Client: The target is an archaeal HIT domain-containing protein, with this sequence: MNCIFCKIVKKEIPAKIIFETEKSLAFMDAFPLAKGHSLVVTKTHYEKVQDISKEDNADLFETVRRTISKVDKITDATLLAVHNGKQSGQEVPHVHVHLIPRSSEDSAGPVHSMFPNPPQLSDKDIQTIYEKLKES

The starting minibinder is: NARELRAAIRELYLDFRMEDYEIRIERYILEYEGKKDDSIGESPEYRRKLRELREQLRELRREYRREFRRLVRALRAAQ

In silico complex, binder last:
């Protein structure tokens, strides 16, 4: 298995581990975007969030909750981001939650600043999209 | 057409990000090994491998910039 996060979980690649549960691992990002930038990953290899088992998903987000308490010691605000799929920016095809400390000193904006051209949708467009989203 | 060129630019960037990350991780592991074991970190082989990874990264980034500029120029001509 060539997944970098799987290798970190197996301790084959070193990482600075912050917190660990039976099903999840929290560690410092090797290439941080901010001081204290951390990752929380599933120990089992899942590419996308919707593929995670109920049990592993519950463990993942409890681990996120516990880890944020530690990351918030750096600043009092943490951006949580999950890139779910290549088109969203997922660089490693293994579910990972970014925990990125934010401060008034950083040059980054909130998620809304990433989308300068939001769509203009008619009522008909909205209804068509809605029906698609409700489909099983 | 312009739609296809925008898609190509996005795909180029996403592919570049993945490959760039893989090389940076490989370099990170090599540097860790060299710090943990002086016989590795002081060896000519370690220095050669590290130099090779740094050059791979520079070449990847140079190629990305070249292709990005080429696609952006084509996009401007199509609009």
């Amino acid at each position: 298995m060539n997944c970098i996060f799987c290798k970190i979980v197996k301790k084959e690649i070193p990482a600075k581990i912050i917190f660990e549960t039976e099903k999840s691992l929290a560690f410092m990002d090797a290439f941080p975007l901010a001081k204290g930038h951390s990752l929380v990953v599933t120990k089992t290899h899942y590419e996308k969030v919707q593929d995670i088992s109920k049990e592993d998903n519950a463990d993942l987000f409890e681990t996120v909750r516990r880890t944020i308490s530690k990351v918030d010691k750096i600043t009092d605000a943490t951006l949580l981001a999950v890139h779910n799929g290549k088109q969203s920016g997922q660089e490693v095809p293994h579910v990972h939650v970014h925990l990125i400390p934010r401060s008034s000193e950083d040059s980054a904006g909130p998620v809304h600043s990433m989308f300068p051209n939001p769509p203009q949708l008619s009522d008909k467009d909205i209804q068509t999209i809605y029906e698609k989203l409700k489909e099983s | 057409n312009a739609r296809e060129l925008r898609a190509a630019i996005r795909e180029l960037y996403l592919d570049f990000r993945m490959e760039d990350y893989e090389i940076r991780i490989e370099r990170y592991i090599l540097e860790y090994e060299g710090k943990k074991d002086d016989s590795i970190g002081e060896s000519p082989e370690y220095r050669r491998k590290l130099r090779e990874l740094r050059e791979q990264l520079r070449e990847l980034r140079r190629e990305y910039r070249r292709e990005f500029r080429r696609l952006v120029r084509a996009l401007r001509a199509a609009q």

Consultant: All structures here, and all verdicts on whether a substitution strengthens, weakens or preserves binding, are computed rather than measured.

Client: What does changing the binder's arginine 10 to histidine do?

Consultant: It is predicted to be neutral. Arg10, in the binder's first helix, hydrogen-bonds to target Gln87, including its backbone. Histidine keeps a bond to Gln87 but loses the backbone one, which seems dispensable. The parent sequence stays.

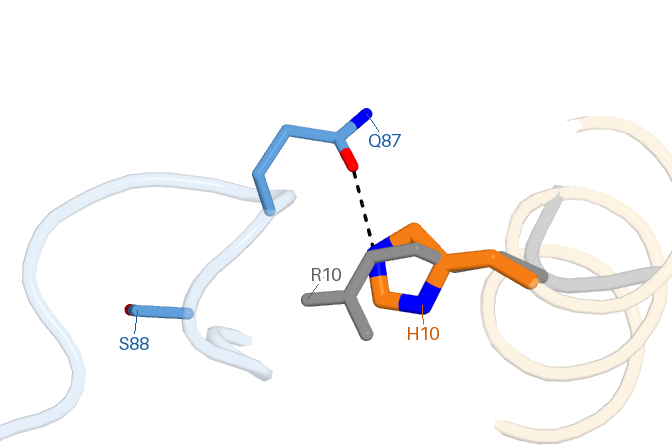
Arginine 10 to histidine beside target Gln87 and Ser88, with the old side chain gray, the new one orange and target residues blue. Dashes in these pictures mark polar contacts in a single prediction; the description keeps to bonds found in a majority of the models.

Client: What about arginine 24 to histidine with tyrosine 32 to isoleucine?

Consultant: The modelled interface deteriorates sharply, and the pair is dropped. In the parent, Arg24 rests against target Phe31 and Tyr32 against target Pro14. The mutant has no reliable docked position, so its contacts are unknown and neither substitution can be singled out.

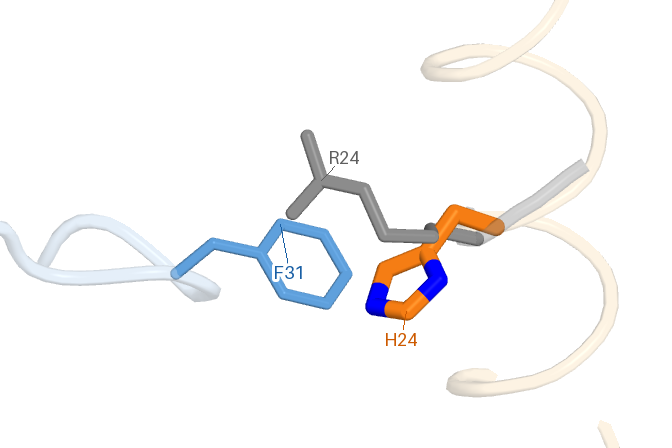
Arginine 24 to histidine, with target Phe31.

Client: And glutamate 11 to tryptophan with tyrosine 21 to aspartate?

Consultant: This is predicted to be strongly deleterious and is not kept. Glu11 normally forms a salt bridge with target Lys86 and a hydrogen bond with Gln87, while Tyr21 lies against the target's Ile4, Phe31 and Val92. The mutant cannot be placed with confidence. Losing a charge pair could hurt, as could bringing a carboxylate to a hydrophobic patch.

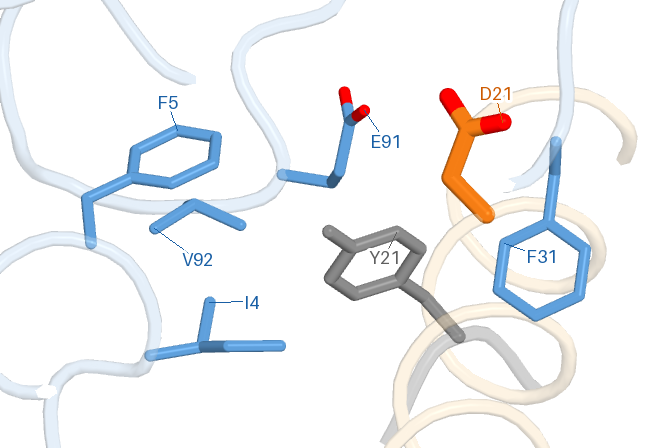
Tyrosine 21 to aspartate, with target Ile4, Phe5, Phe31, Glu91 and Val92.

Client: How does isoleucine 29 to valine with tyrosine 32 to glutamate fare?

Consultant: The modelled interface improves, and this mutant becomes the parent sequence. Val29 keeps isoleucine's contact with target Ile13 and adds Pro14, while Glu32 gives up tyrosine's hold on Pro14 and has no stable partner. The smaller residues may fit this target loop better, though their contributions cannot be separated.

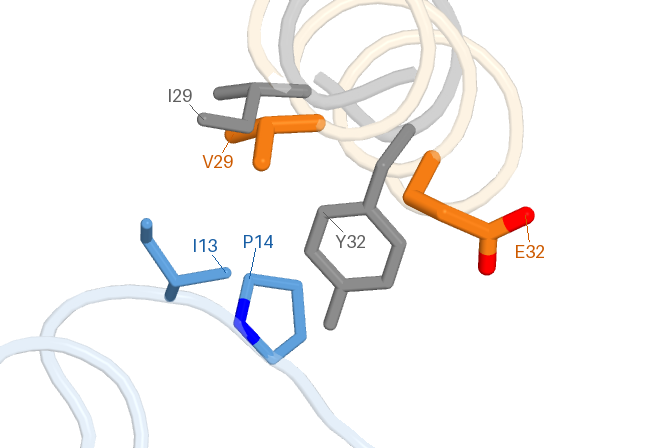
Isoleucine 29 to valine and tyrosine 32 to glutamate, with target Ile13 and Pro14.

Client: Suppose we change arginine 10 to leucine and glutamate 32 to valine?

Consultant: The combination is predicted to be deleterious, so the parent stands. Val32 picks up target Pro14, but leucine cannot make arginine's hydrogen bonds to target Gln87, and binder Met18 loses touch with target Glu91. The polar loss may outweigh the packing gained.

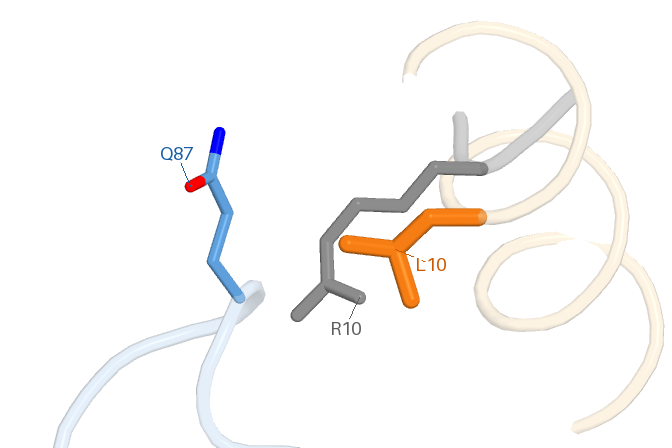
Arginine 10 to leucine, with target Gln87.

Client: What happens with arginine 17 to lysine and tyrosine 21 to methionine?

Consultant: The modelled interface deteriorates, and both are discarded. Lys17 still lies against target Glu91 but lacks arginine's salt bridge, despite having the same charge. Met21 keeps target Phe31 and loses Val92, while binder Ile25 slips off Phe31. Either the missing bridge or the thinner packing could be responsible.

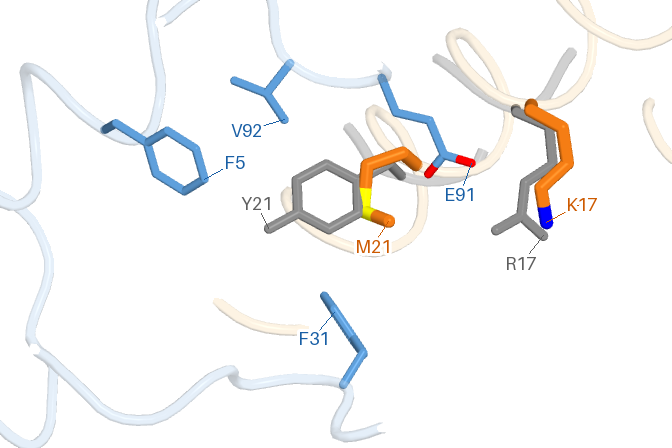
Tyrosine 21 to methionine and arginine 17 to lysine, with target Phe5, Phe31, Glu91 and Val92.

Client: And isoleucine 25 to tyrosine?

Consultant: That is predicted to be beneficial, and it joins the parent sequence. Isoleucine touches target Ile4 and Phe31; tyrosine also reaches Ile8 and Ala30, and binder Tyr21 regains Ile4. A side chain with longer reach seems to suit this hydrophobic patch.

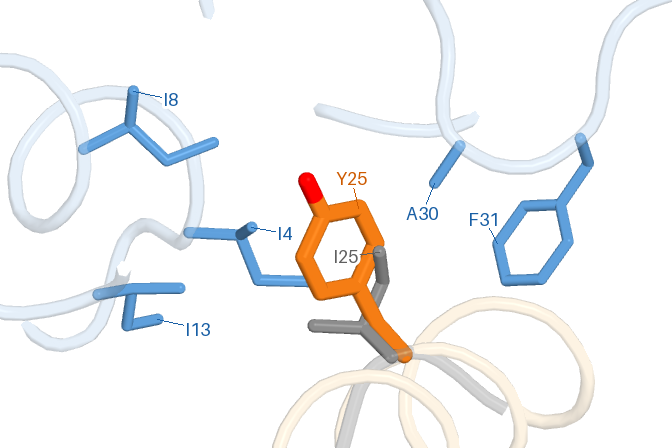
Isoleucine 25 to tyrosine, with target Ile4, Ile8, Ile13, Ala30 and Phe31.

Client: What of leucine 14 to phenylalanine, aspartate 15 to alanine, arginine 24 to leucine and glutamate 32 to aspartate?

Consultant: Together they are predicted to be highly deleterious, and none is retained. Phe14 adds target Gly89 to leucine's contacts with Lys86 and Gln87, and Leu24 still meets target Phe31. However, both Asp15 and Glu11 of the binder lose their salt bridges to Lys86. The shorter Asp32 only grazes target Pro14, missing a bridge that Glu32 makes to target Lys16 in the current parent. The lost charge pairs are a plausible cause.

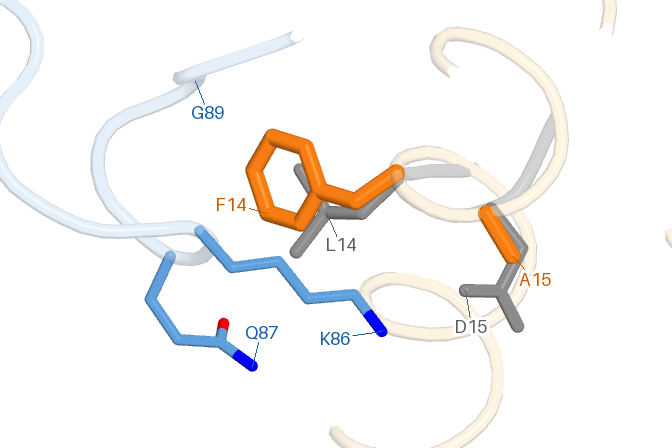
Leucine 14 to phenylalanine and aspartate 15 to alanine, with target Lys86, Gln87 and Gly89.

Client: How about arginine 24 to tryptophan alone?

Consultant: The modelled interface deteriorates severely, so Arg24 stays. Arginine lies against target Phe31, whereas the tryptophan mutant finds no convincing binding position. A ring might seem a natural partner for phenylalanine, but arginine's flexible chain and cationic tip may fit here better.

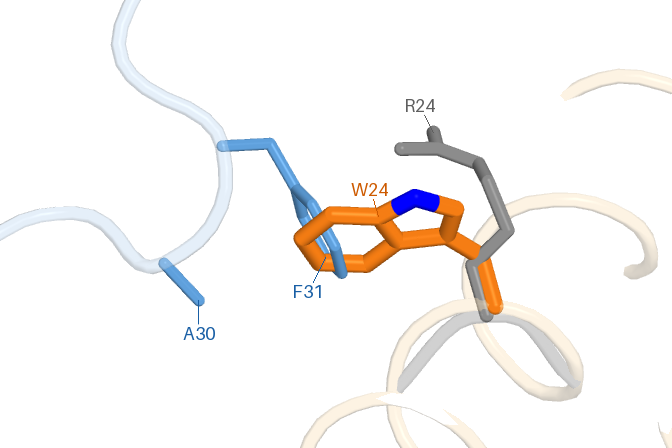
Arginine 24 to tryptophan, overlaid on the parent's pose, with target Ala30 and Phe31.

Client: And arginine 10 to isoleucine, arginine 17 to histidine, glutamate 22 to aspartate and arginine 24 to lysine?

Consultant: The set is predicted to be strongly deleterious and is dropped. Positions 10 and 22 only brush target Gln87 and Ile4, respectively, before and after, and Lys24 stays on target Phe31. His17 touches target Glu91 without the salt bridge, and binder Tyr21 now touches it too. That bridge is the clearest loss, but may not explain so large a decline.

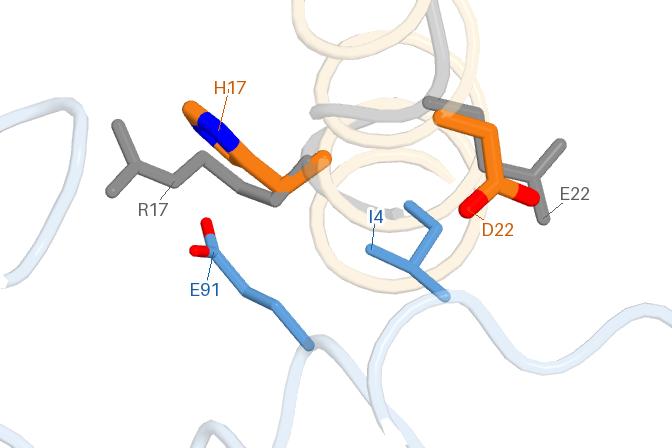
Arginine 17 to histidine and glutamate 22 to aspartate, with target Ile4 and Glu91.

Client: What does tyrosine 25 to methionine do?

Consultant: The modelled interface holds about level, and Tyr25 remains. Methionine keeps target Ile4 and Phe31 but gives up Ile8 and Ala30, so a ring appears optional. Isoleucine touches the same residues as methionine yet trails tyrosine, a difference the contacts alone don't explain.

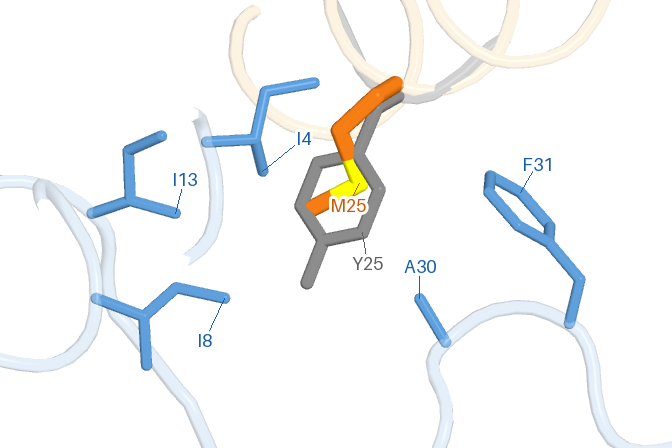
Tyrosine 25 to methionine, with target Ile4, Ile8, Ile13, Ala30 and Phe31.

Client: And alanine 2 to valine?

Consultant: It is predicted to be neutral, leaving the parent unchanged. Neither side chain, at the very start of the binder's helix, makes lasting contact with the target.

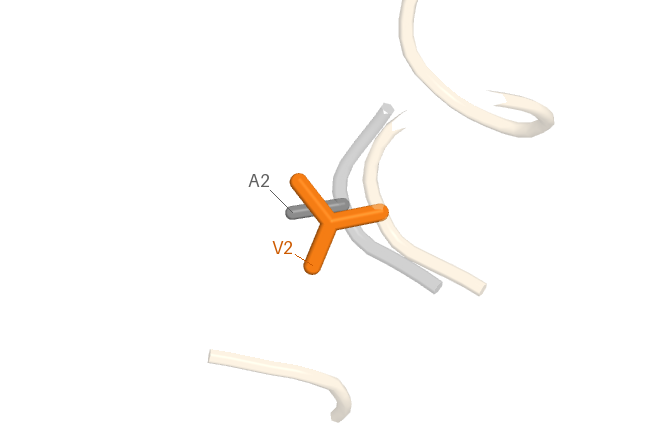
Alanine 2 to valine, with no target residue near enough to draw.

Client: What about leucine 14 to valine, arginine 17 to glutamate, glutamate 22 to aspartate and arginine 24 to glutamine?

Consultant: The modelled interface deteriorates drastically, and the parent is kept. With no trustworthy placement for the mutant, only the old contacts offer clues. Glu17 could repel target Glu91, arginine's former partner. Val14 shortens a side chain that lies on target Lys86 and Gln87, and Gln24 replaces the arginine on target Phe31. Glu22 only skims target Ile4 to begin with.

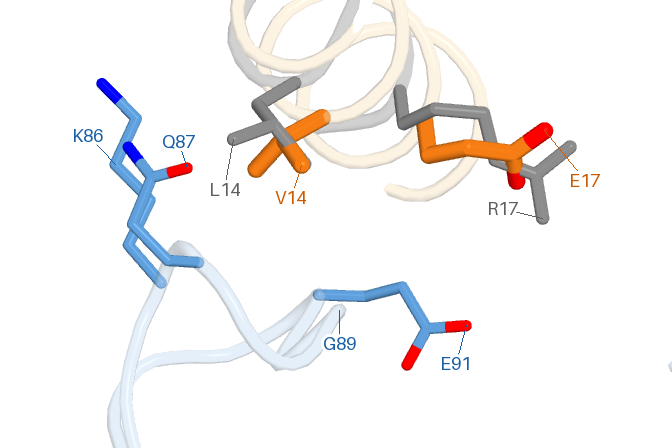
Leucine 14 to valine and arginine 17 to glutamate, with target Lys86, Gln87, Gly89 and Glu91.

Client: Take glutamate 11 to glutamine, aspartate 15 to methionine, tyrosine 21 to arginine and arginine 24 to lysine.

Consultant: These are predicted to be deleterious and are not carried forward. Both salt bridges to target Lys86 vanish, although Gln11 hydrogen-bonds to target Gln87. Arg21 trades the hydrophobic patch for a bridge to target Glu91, and Lys24 keeps target Phe31. Binder Leu14 loses Lys86, and binder Tyr28 leaves Phe31 to bond with the backbone of target Pro14, which binder Glu32 also contacts. The new contacts apparently fail to repay the losses.

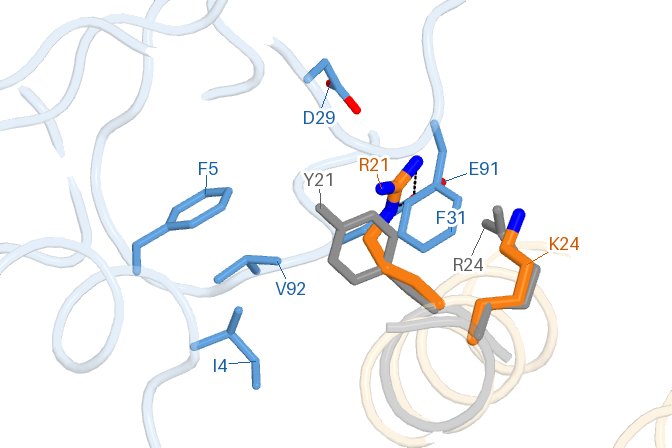
Tyrosine 21 to arginine and arginine 24 to lysine, with target Ile4, Phe5, Asp29, Phe31, Glu91 and Val92.

Client: And alanine 2 to valine, methionine 18 to isoleucine, glutamate 33 to tryptophan and lysine 36 to alanine?

Consultant: The modelled interface improves, and all four enter the parent sequence. Ile18 preserves methionine's contacts with target Lys86 and Glu91, while positions 2 and 36 stay clear of the target. Trp33 settles against target Pro14, where glutamate has no stable contact. Aromatic rings pair well with proline, making this a plausible source of the gain, but no mutant isolates it.

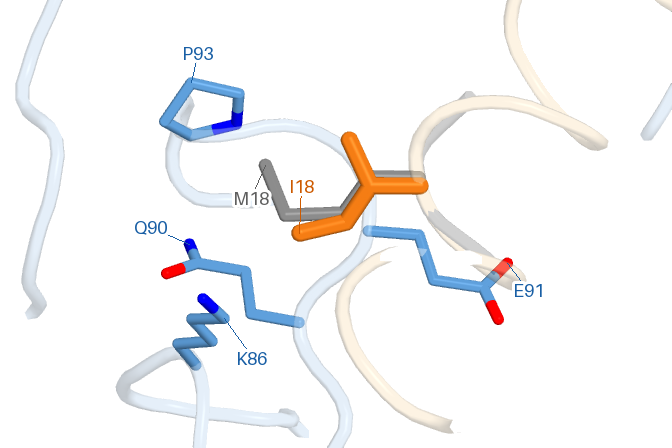
Methionine 18 to isoleucine, with target Lys86, Gln90, Glu91 and Pro93.

Client: What about glutamate 11 to glutamine, glutamate 22 to arginine, arginine 24 to glutamate and tyrosine 28 to tryptophan?

Consultant: This mutant is predicted to be severely deleterious and is set aside. Gln11 keeps the hydrogen bond to target Gln87 but loses the bridge to Lys86, and Glu24 nearly loses target Phe31. Trp28 matches tyrosine's contacts with target Ala30 and Phe31, and position 22 still only grazes target Ile4. Binder Leu14 and Glu32 also lose target Lys86 and Lys16, respectively. The damage may be shared among several sites.

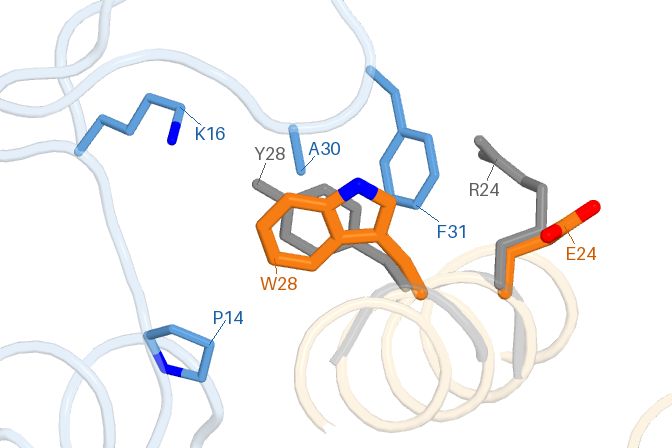
Tyrosine 28 to tryptophan and arginine 24 to glutamate, with target Pro14, Lys16, Ala30 and Phe31.

Client: Which design is best overall?

Consultant: The one carrying Val2, Ile18, Tyr25, Val29, Glu32, Trp33 and Ala36. Its interface is confidently modelled and predicted to be far better than the starting one. Its sequence is: NVRELRAAIRELYLDFRIEDYEIRYERYVLEEWGKADDSIGESPEYRRKLRELREQLRELRREYRREFRRLVRALRAAQ

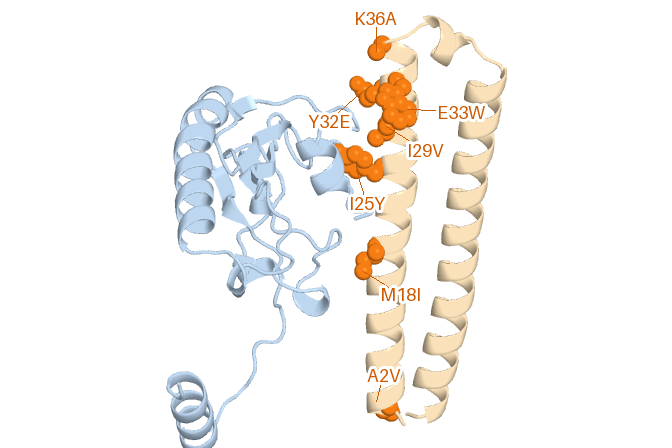
The final complex, with the target pale blue, the binder pale orange and side chains that differ from the start as orange spheres.

Client: So what does this target want from a binder?

Consultant: The predictions favor one helix offering both charge pairs and hydrophobic packing. At one end, binder Glu11 and Asp15 pair with target Lys86, and binder Arg17 with target Glu91. Leu14 and Ile18 pack between them, and a hydrogen-bond donor at position 10 can reach target Gln87.

In the middle, the target's patch around Ile4 and Phe31 suits Tyr21, Arg24, tyrosine or methionine at 25, and Tyr28. At the far end, binder Val29 and Trp33 cover target Ile13 and Pro14, while binder Glu32 pairs with target Lys16.

Above all, avoid disturbing Arg24: every mutant replacing it is predicted to do worse, though only tryptophan is tried alone. The predictions also disfavor removing the acids at 11 and 15 or replacing Arg17 or Tyr21, but that evidence comes entirely from combined substitutions.